Client: A lone tryptophan sits in the binding site of my target, steroid delta-isomerase from Pseudomonadota. I'm comparing variants of a 94-residue minibinder against it.

The target sequence: MDTAHKIKVVNQYIQAVSTLDLDLIREIYASNATVEDPVGSPRHEGIDAILAFYGRIKGVGVTLALKDTPKCAGNAVAFPFTATIGPTVMDIIDVFEFNEDGKVLSMKAYWGPENRK

The starting binder: SEELERALVKEYEDMVDELSEALRQFDNDEITEEEVRAKFAEAKAKAVRLKASYMAEVPEKDKPLVEKYANAMGFLHEQYARELYIALKRKAAQ

Backbone model:
């Protein structure tokens, strides 16, 4: 998987969530993708469930910002970022796994109370 | 206005503290499953009442700020509820 493509998709994702661009989110994900956010919680399976998930953050005012360069390996990319929600800033790592068509097939988000100060 | 936003921030932060503490207490077996679920339900109900109270009292120009914080509180409650789910599953597997 091309490293430039993986980094482009990460930047598209950051923008799409921050502006709640559901059309761009639909373009990023494979139709049969899964999202586990946070890891350990029930998965959102398939594009309809995924769009419902991102649609629920509409009106919340979430802003994402990369904290460091994405780290690529094989068919995957991991990237550290912050999510700002009102007075709260959450430190998160997402991992994308891509299918052969360059769509995100699996997204796992790592965050939780162990990481709060 | 600044005073309104400071009040909303405090309500938001108080809810974060309540839910975080409830999860910690449950994780450490200091409270039961019934008790942590009650604390989550109480926090949600309080947030709903608080939104209604502010909406009834603030001028029209300030209602979007109340809505922003109410939405943020609802989203945060949902995120903590997903953490509670993980904790409940972990304890059920023991």
């Amino acid at each position: 998987m091309d490293t430039a493509h993986k980094i482009k998709v990460v930047n598209q994702y950051i923008q799409a969530v921050s502006t709640l661009d559901l059309d761009l989110i639909r373009e990023i994900y494979a139709s049969n993708a899964t999202v586990e956010d946070p890891v350990g919680s029930p998965r959102h399976e398939g594009i309809d469930a995924i769009l419902a998930f991102y649609g629920r953050i509409k009106g919340v005012g979430v802003t994402l910002a990369l904290k460091d360069t994405p780290k690529c390996a094989g068919n995957a990319v991991a990237f550290p970022f912050t999510a700002t929600i009102g007075p709260t800033v959450m430190d998160i790592i997402d991992v994308f796994e891509f299918n052969e068509d360059g769509k995100v097939l699996s997204m796992k988000a790592y965050w939780g109370p162990e990481n709060r100060k | 206005s600044e005073e309104l936003e400071r009040a909303l921030v405090k309500e938001y932060e108080d809810m974060v503290d309540e839910l975080s503490e409830a999860l910690r207490q449950f994780d450490n077996d200091e409270i039961t499953e019934e008790e942590v679920r009650a604390k989550f339900a109480e926090a949600k109900a309080k947030a709903v009442r608080l939104k209604a109270s502010y909406m009834a009292e603030v001028p029209e120009k300030d209602k979007p700020l109340v809505e922003k914080y109410a939405n943020a509180m609802g989203f945060l409650h949902e995120q903590y509820a997903r953490e509670l789910y993980i904790a409940l599953k972990r304890k059920a597997a023991q």

Consultant: Every structure and outcome here is a computational prediction, with no assay behind it. Each design is compared with the parent, the best binder so far.

Client: I'm tempted to drop the design with binder mutations tyrosine 69 to isoleucine and asparagine 71 to phenylalanine. Would I miss a better binder?

Consultant: No, drop it; predicted binding declines. On the binder's third helix, Tyr69 only grazes target Pro87, while Asn71 hydrogen-bonds to the backbone of target Gly59. Phenylalanine cannot supply that bond, but the variant has no reliable pose, and neither mutation is isolated.

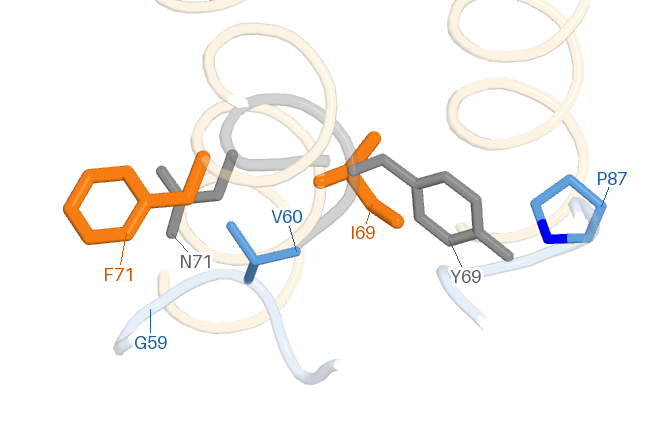
Tyrosine 69 to isoleucine and asparagine 71 to phenylalanine near target Gly59, Val60 and Pro87, with old side chains gray, new ones orange and target residues blue. In every panel, a dashed line is a polar contact in that particular model; some don't hold up in repeat predictions, and the text doesn't count them.

Client: Would phenylalanine 75 to threonine count as affinity-maturing?

Consultant: No, it erodes predicted affinity. Binder Phe75, on helix 3, rests against target Ile57, Val60 and Ile85. Threonine's placement is uncertain, but it is probably too small and polar for that hydrophobic patch.

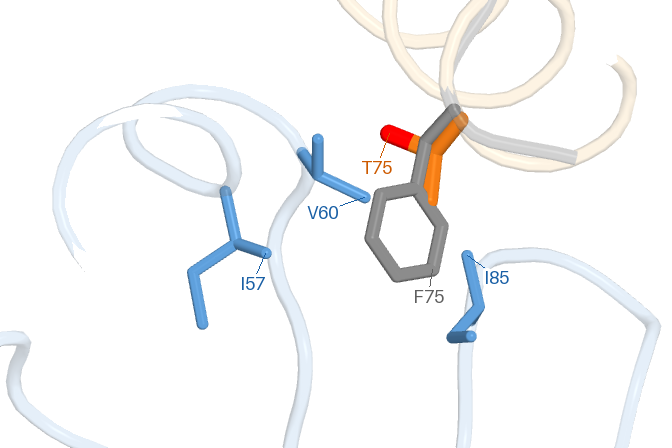
Phenylalanine 75 to threonine, overlaid on the parent's pose, with target Ile57, Val60 and Ile85.

Client: Is arginine 82 to glutamine an improvement over the parent?

Consultant: No, it's a predicted step backward. Binder Arg82, also on helix 3, hydrogen-bonds to a target loop through Ser41 and the backbones of Asp37 and Pro42. The variant's pose is unresolved; a shorter, neutral side chain likely cannot span those partners.

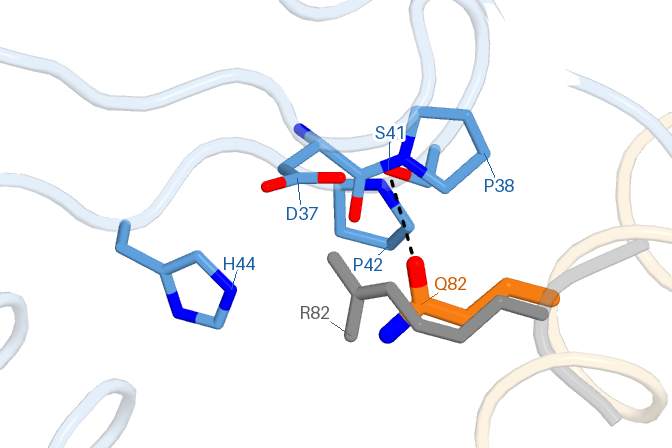
Arginine 82 to glutamine beside target Asp37, Ser41 and Pro42.

Client: Would dropping glutamine 79 to tryptophan mean missing a better binder?

Consultant: No, it's predicted to bind about the same, so the parent stays. Binder Gln79 touches target Trp111, and tryptophan additionally reaches target Ile85, Met90 and Ile92. However, binder Arg82 loses its packing against target Ser41 and sits near the positive target Arg56, which may offset the gain.

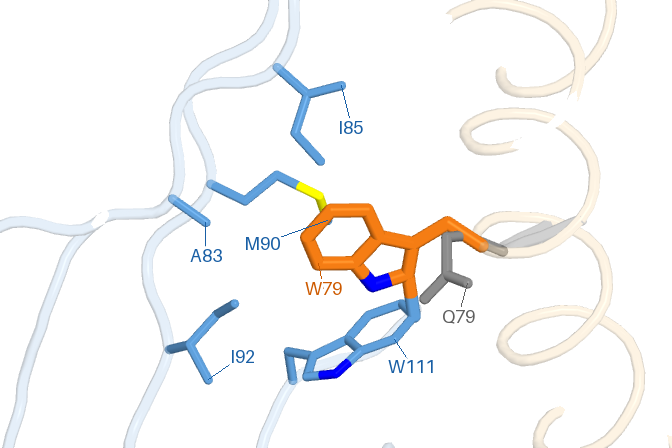
Glutamine 79 to tryptophan among target Ile85, Met90, Ile92 and Trp111.

Client: Does arginine 82 to leucine, with glutamate 83 to lysine, mature affinity?

Consultant: No, computed affinity erodes. Leucine cannot make arginine's loop bonds, and lysine reverses the charge of binder Glu83, which forms a salt bridge with target Arg116. Either could hurt, and no dependable pose emerges.

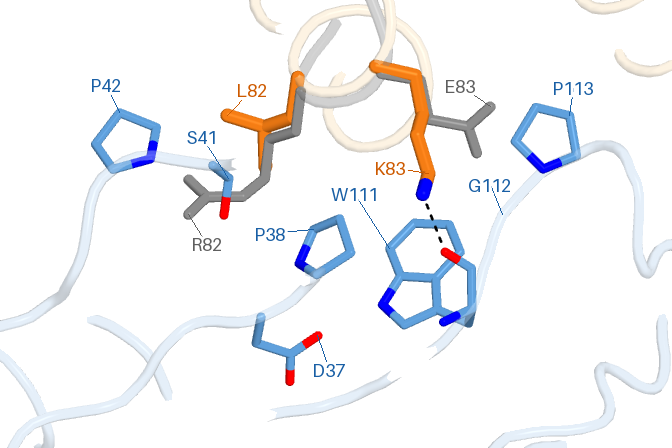
Arginine 82 to leucine and glutamate 83 to lysine near target Asp37, Ser41 and Trp111.

Client: Does phenylalanine 75 to isoleucine improve on the parent?

Consultant: No, modelled binding is worse. Isoleucine is hydrophobic, yet cannot be confidently placed on the target's Ile57, Val60 and Ile85 patch. Taken with threonine, this suggests the ring's size and shape matter.

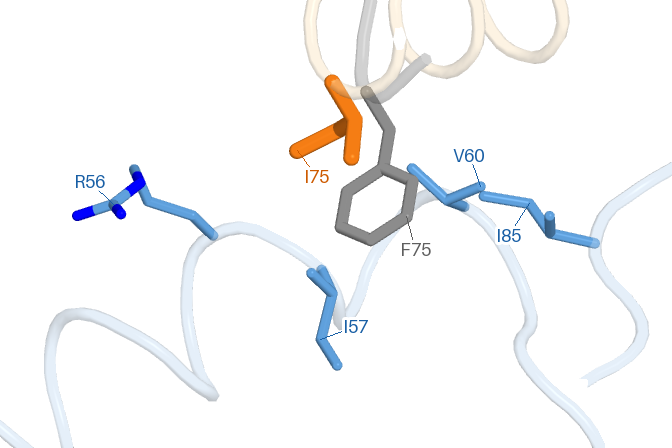
Phenylalanine 75 to isoleucine with target Ile57, Val60 and Ile85.

Client: Would I lose anything by dropping tyrosine 80 to phenylalanine with arginine 82 to tyrosine?

Consultant: No, binding is expected to decline. Binder Tyr80 hydrogen-bonds to target Arg116, and phenylalanine lacks its hydroxyl. Tyrosine at 82, meanwhile, cannot match arginine's several hydrogen-bond donors. Both are plausible causes, though the bound arrangement is unclear.

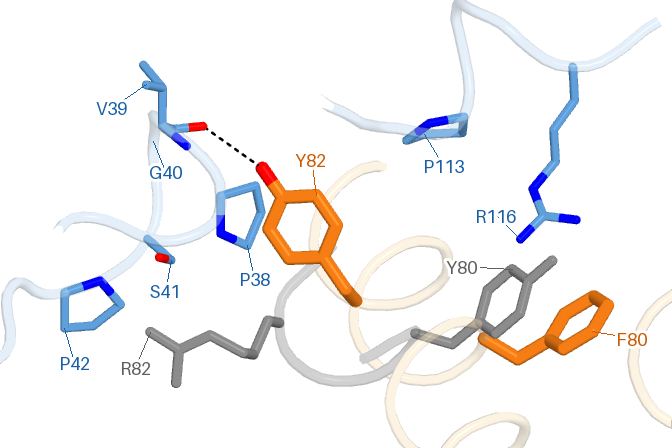
Tyrosine 80 to phenylalanine and arginine 82 to tyrosine near target Ser41, Pro42 and Arg116.

Client: Is glutamate 78 to glutamine, plus glutamine 79 to glutamate, affinity-maturing?

Consultant: No, predicted affinity falls. The swap removes the charge that binder Glu78 pairs with target Arg56, and puts one at the position facing target Trp111. Burying that charge could be costly, but there is no trustworthy pose to check.

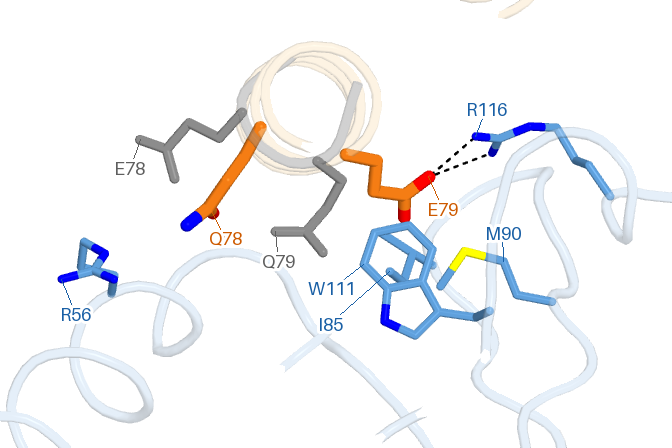
Glutamate 78 to glutamine and glutamine 79 to glutamate with target Arg56 and Trp111.

Client: Is valine 9 to serine, with valine 16 to leucine, an improvement?

Consultant: Yes, a large predicted improvement, and this becomes the parent. Both sit on binder helix 1. Position 9 touches target Pro87 either way, but where Val16 has no lasting contact, the longer leucine reaches target Thr88 and Arg116. That arginine also gains a salt bridge with binder Asp17 and lets go of binder Tyr80. The added reach may help, though the two mutations share the credit.

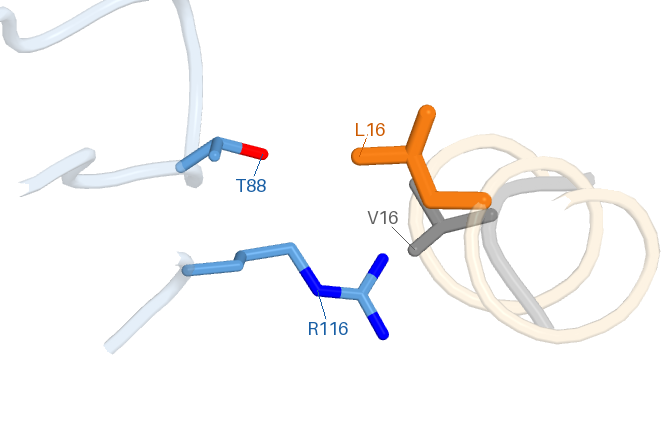
Valine 16 to leucine beside target Thr88 and Arg116.

Client: I might drop phenylalanine 75 to arginine with arginine 82 to alanine. Would I miss a better binder?

Consultant: No, predicted binding declines sharply. One mutation offers a charge to the target's hydrophobic patch. The other removes the side chain bonding to the target's loop, now including His44. The complex cannot be modelled confidently, perhaps because two anchors go at once.

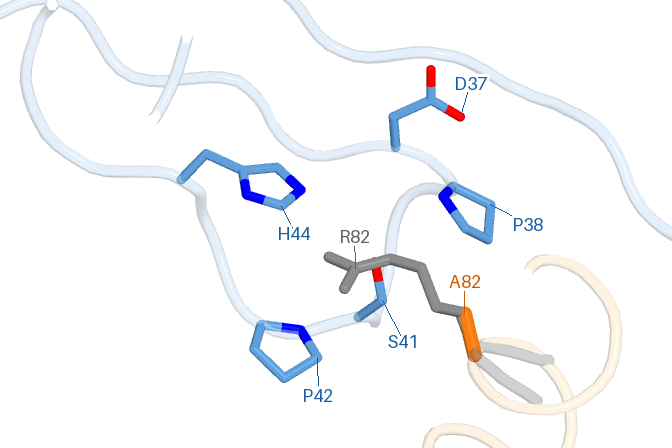
Arginine 82 to alanine, overlaid on the parent's pose, with target Asp37, Ser41, Pro42 and His44.

Client: Would tyrosine 80 to glutamate, with tyrosine 85 to arginine, mature affinity?

Consultant: No, it greatly erodes computed affinity. Binder Glu80 keeps the contact with target Pro113 and adds a salt bridge to target Arg116, which also gains hydrogen bonds from helix 1. But binder Arg85 abandons tyrosine's seat on target Ser41 and Pro42, and binder Tyr12 loses its hydrogen bonds to target Thr88 and the Ile85 backbone. The losses apparently dominate.

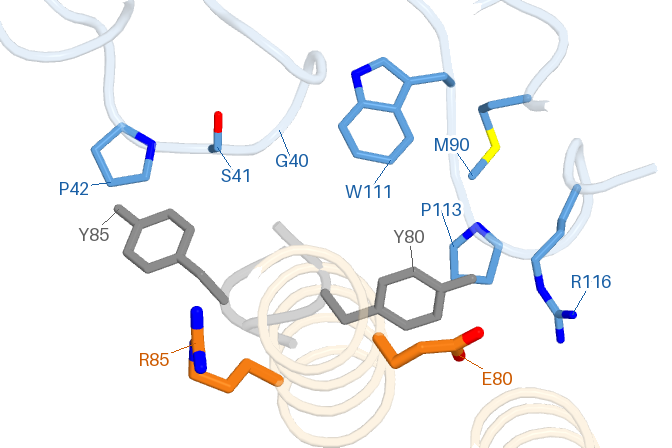
Tyrosine 80 to glutamate and tyrosine 85 to arginine near target Ser41, Pro42, Pro113 and Arg116.

Client: Is isoleucine 86 to leucine better than the parent?

Consultant: No, it's a big predicted step backward. Late in helix 3, binder Ile86 lies against target Pro38 and Gly40; leucine keeps only Gly40. Despite some new contacts elsewhere, binder Arg82 loses its bonds to target Ser41 and Pro42, and binder Glu83 leaves target Trp111. Moving the side chain's branch seems to unsettle its neighbours.

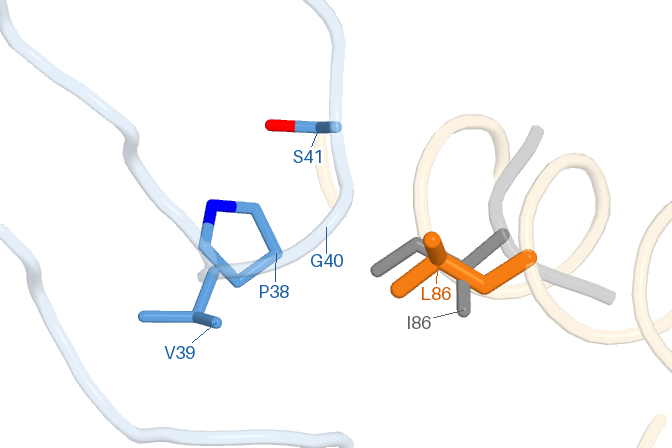
Isoleucine 86 to leucine beside target Pro38, Gly40 and Ser41.

Client: Would dropping arginine 82 to isoleucine with glutamate 83 to tyrosine cost me a better binder?

Consultant: No, expected binding falls steeply. Isoleucine cannot hydrogen-bond to the loop, and tyrosine may crowd the spot where binder Glu83 meets target Pro38, Trp111 and Pro113. With no credible pose, both remain inferences.

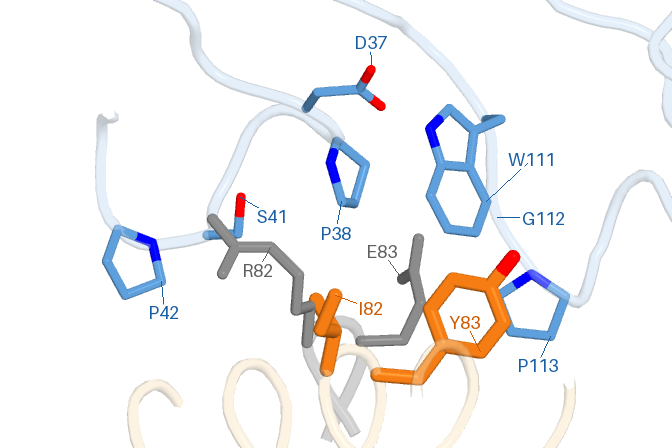
Arginine 82 to isoleucine and glutamate 83 to tyrosine near target Pro38, Ser41, Trp111 and Pro113.

Client: Is leucine 16 to tyrosine affinity-maturing?

Consultant: No, modelled affinity erodes badly. Tyrosine keeps leucine's contact with target Arg116 but loses Thr88, and binder Tyr12 loses both its hydrogen bonds to the target. The bulkier ring may disturb how helix 1 sits.

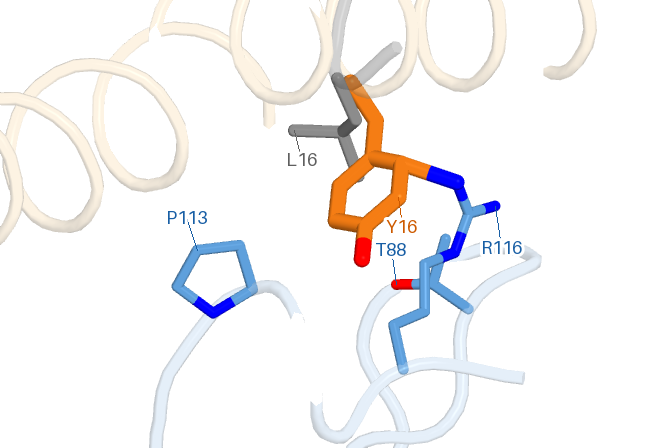
Leucine 16 to tyrosine with target Thr88, Pro113 and Arg116.

Client: Is glutamate 83 to valine an improvement?

Consultant: Yes, a large one in the predictions, and it joins Ser9 and Leu16 in the parent. In the outgoing parent, binder Glu83 already lacks its salt bridge and lies against nonpolar target residues. Valine keeps the contacts with target Trp111 and Pro113, and binder Tyr80 now reaches Trp111 too, although binder positions 82 and 83 lose target Pro38. A compact hydrophobic group probably suits this surface better than an unpaired charge.

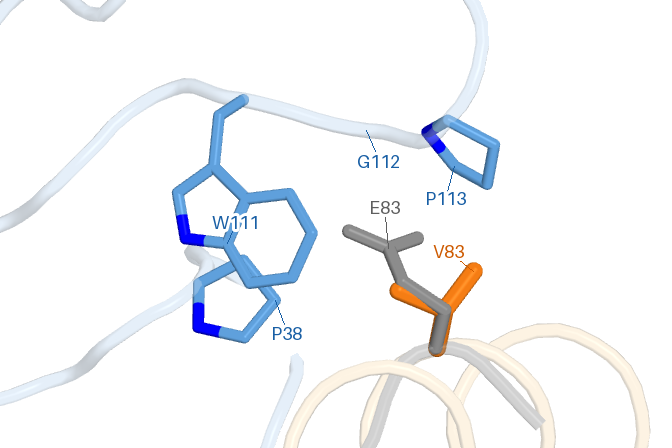
Glutamate 83 to valine beside target Pro38, Trp111 and Pro113.

Client: I'm tempted to drop glutamate 78 to arginine. Would I miss anything?

Consultant: No, predicted binding is about the same, so Glu78 stays. Its salt bridge with target Arg56 gives way to two arginines lying against each other. Their packing may offset the repulsion, or the bridge may contribute little; the contacts don't settle it.

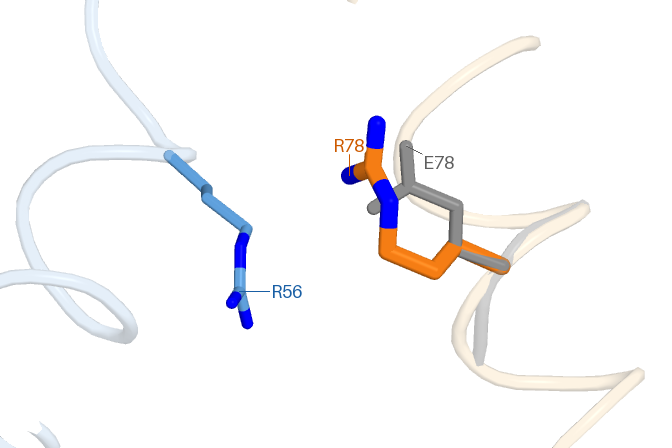
Glutamate 78 to arginine next to target Arg56.

Client: Would tyrosine 12 to leucine be affinity-maturing?

Consultant: Yes, it matures predicted affinity and is carried forward. On helix 1, leucine stays against target Pro87 but gives up tyrosine's hydrogen bonds and its packing on target Thr88. Elsewhere, binder Phe75 gains target Arg56, while binder Tyr69 leaves target Pro87. These contacts don't readily explain the gain.

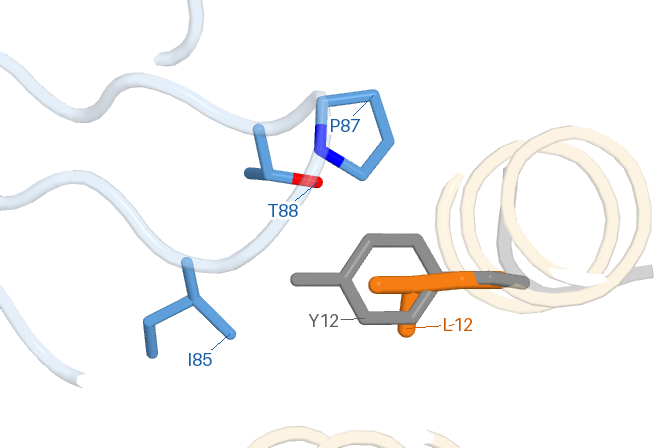
Tyrosine 12 to leucine with target Ile85, Pro87 and Thr88.

Client: Which design comes out best overall?

Consultant: The one combining valine 9 to serine, tyrosine 12 to leucine, valine 16 to leucine and glutamate 83 to valine. It is predicted to bind far better than the start, with a confidently modelled interface.

Its sequence: SEELERALSKELEDMLDELSEALRQFDNDEITEEEVRAKFAEAKAKAVRLKASYMAEVPEKDKPLVEKYANAMGFLHEQYARVLYIALKRKAAQ

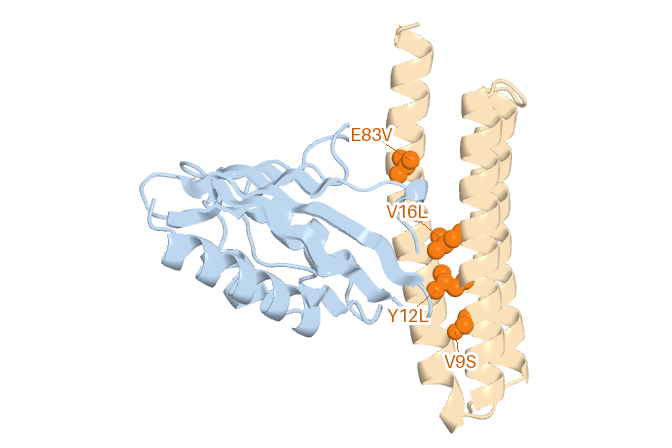
The whole final complex, with the target pale blue, the binder pale orange and side chains that differ from the start as orange spheres.

Client: So what does this target want from a binder?

Consultant: On helix 3, the predictions favor phenylalanine at 75 over target Ile57, Val60 and Ile85, and arginine at 82 bonding to the target loop from Asp37 to His44, supported by binder Tyr85 and Ile86. They favor a small hydrophobic residue, valine, at 83 against target Trp111 and Pro113. Binder Asn71 keeps its bond to target Gly59, while 78 tolerates arginine and 79 tryptophan. On helix 1, they favor leucines at 12 and 16, alongside Ser9, facing target Pro87, Thr88 and Arg116.

They argue against replacing binder Arg82, shrinking 75, or using leucine at 86 or tyrosine at 16. The warnings against phenylalanine at 71, glutamate at 79 and arginine at 85 are less certain, because each comes paired with another mutation.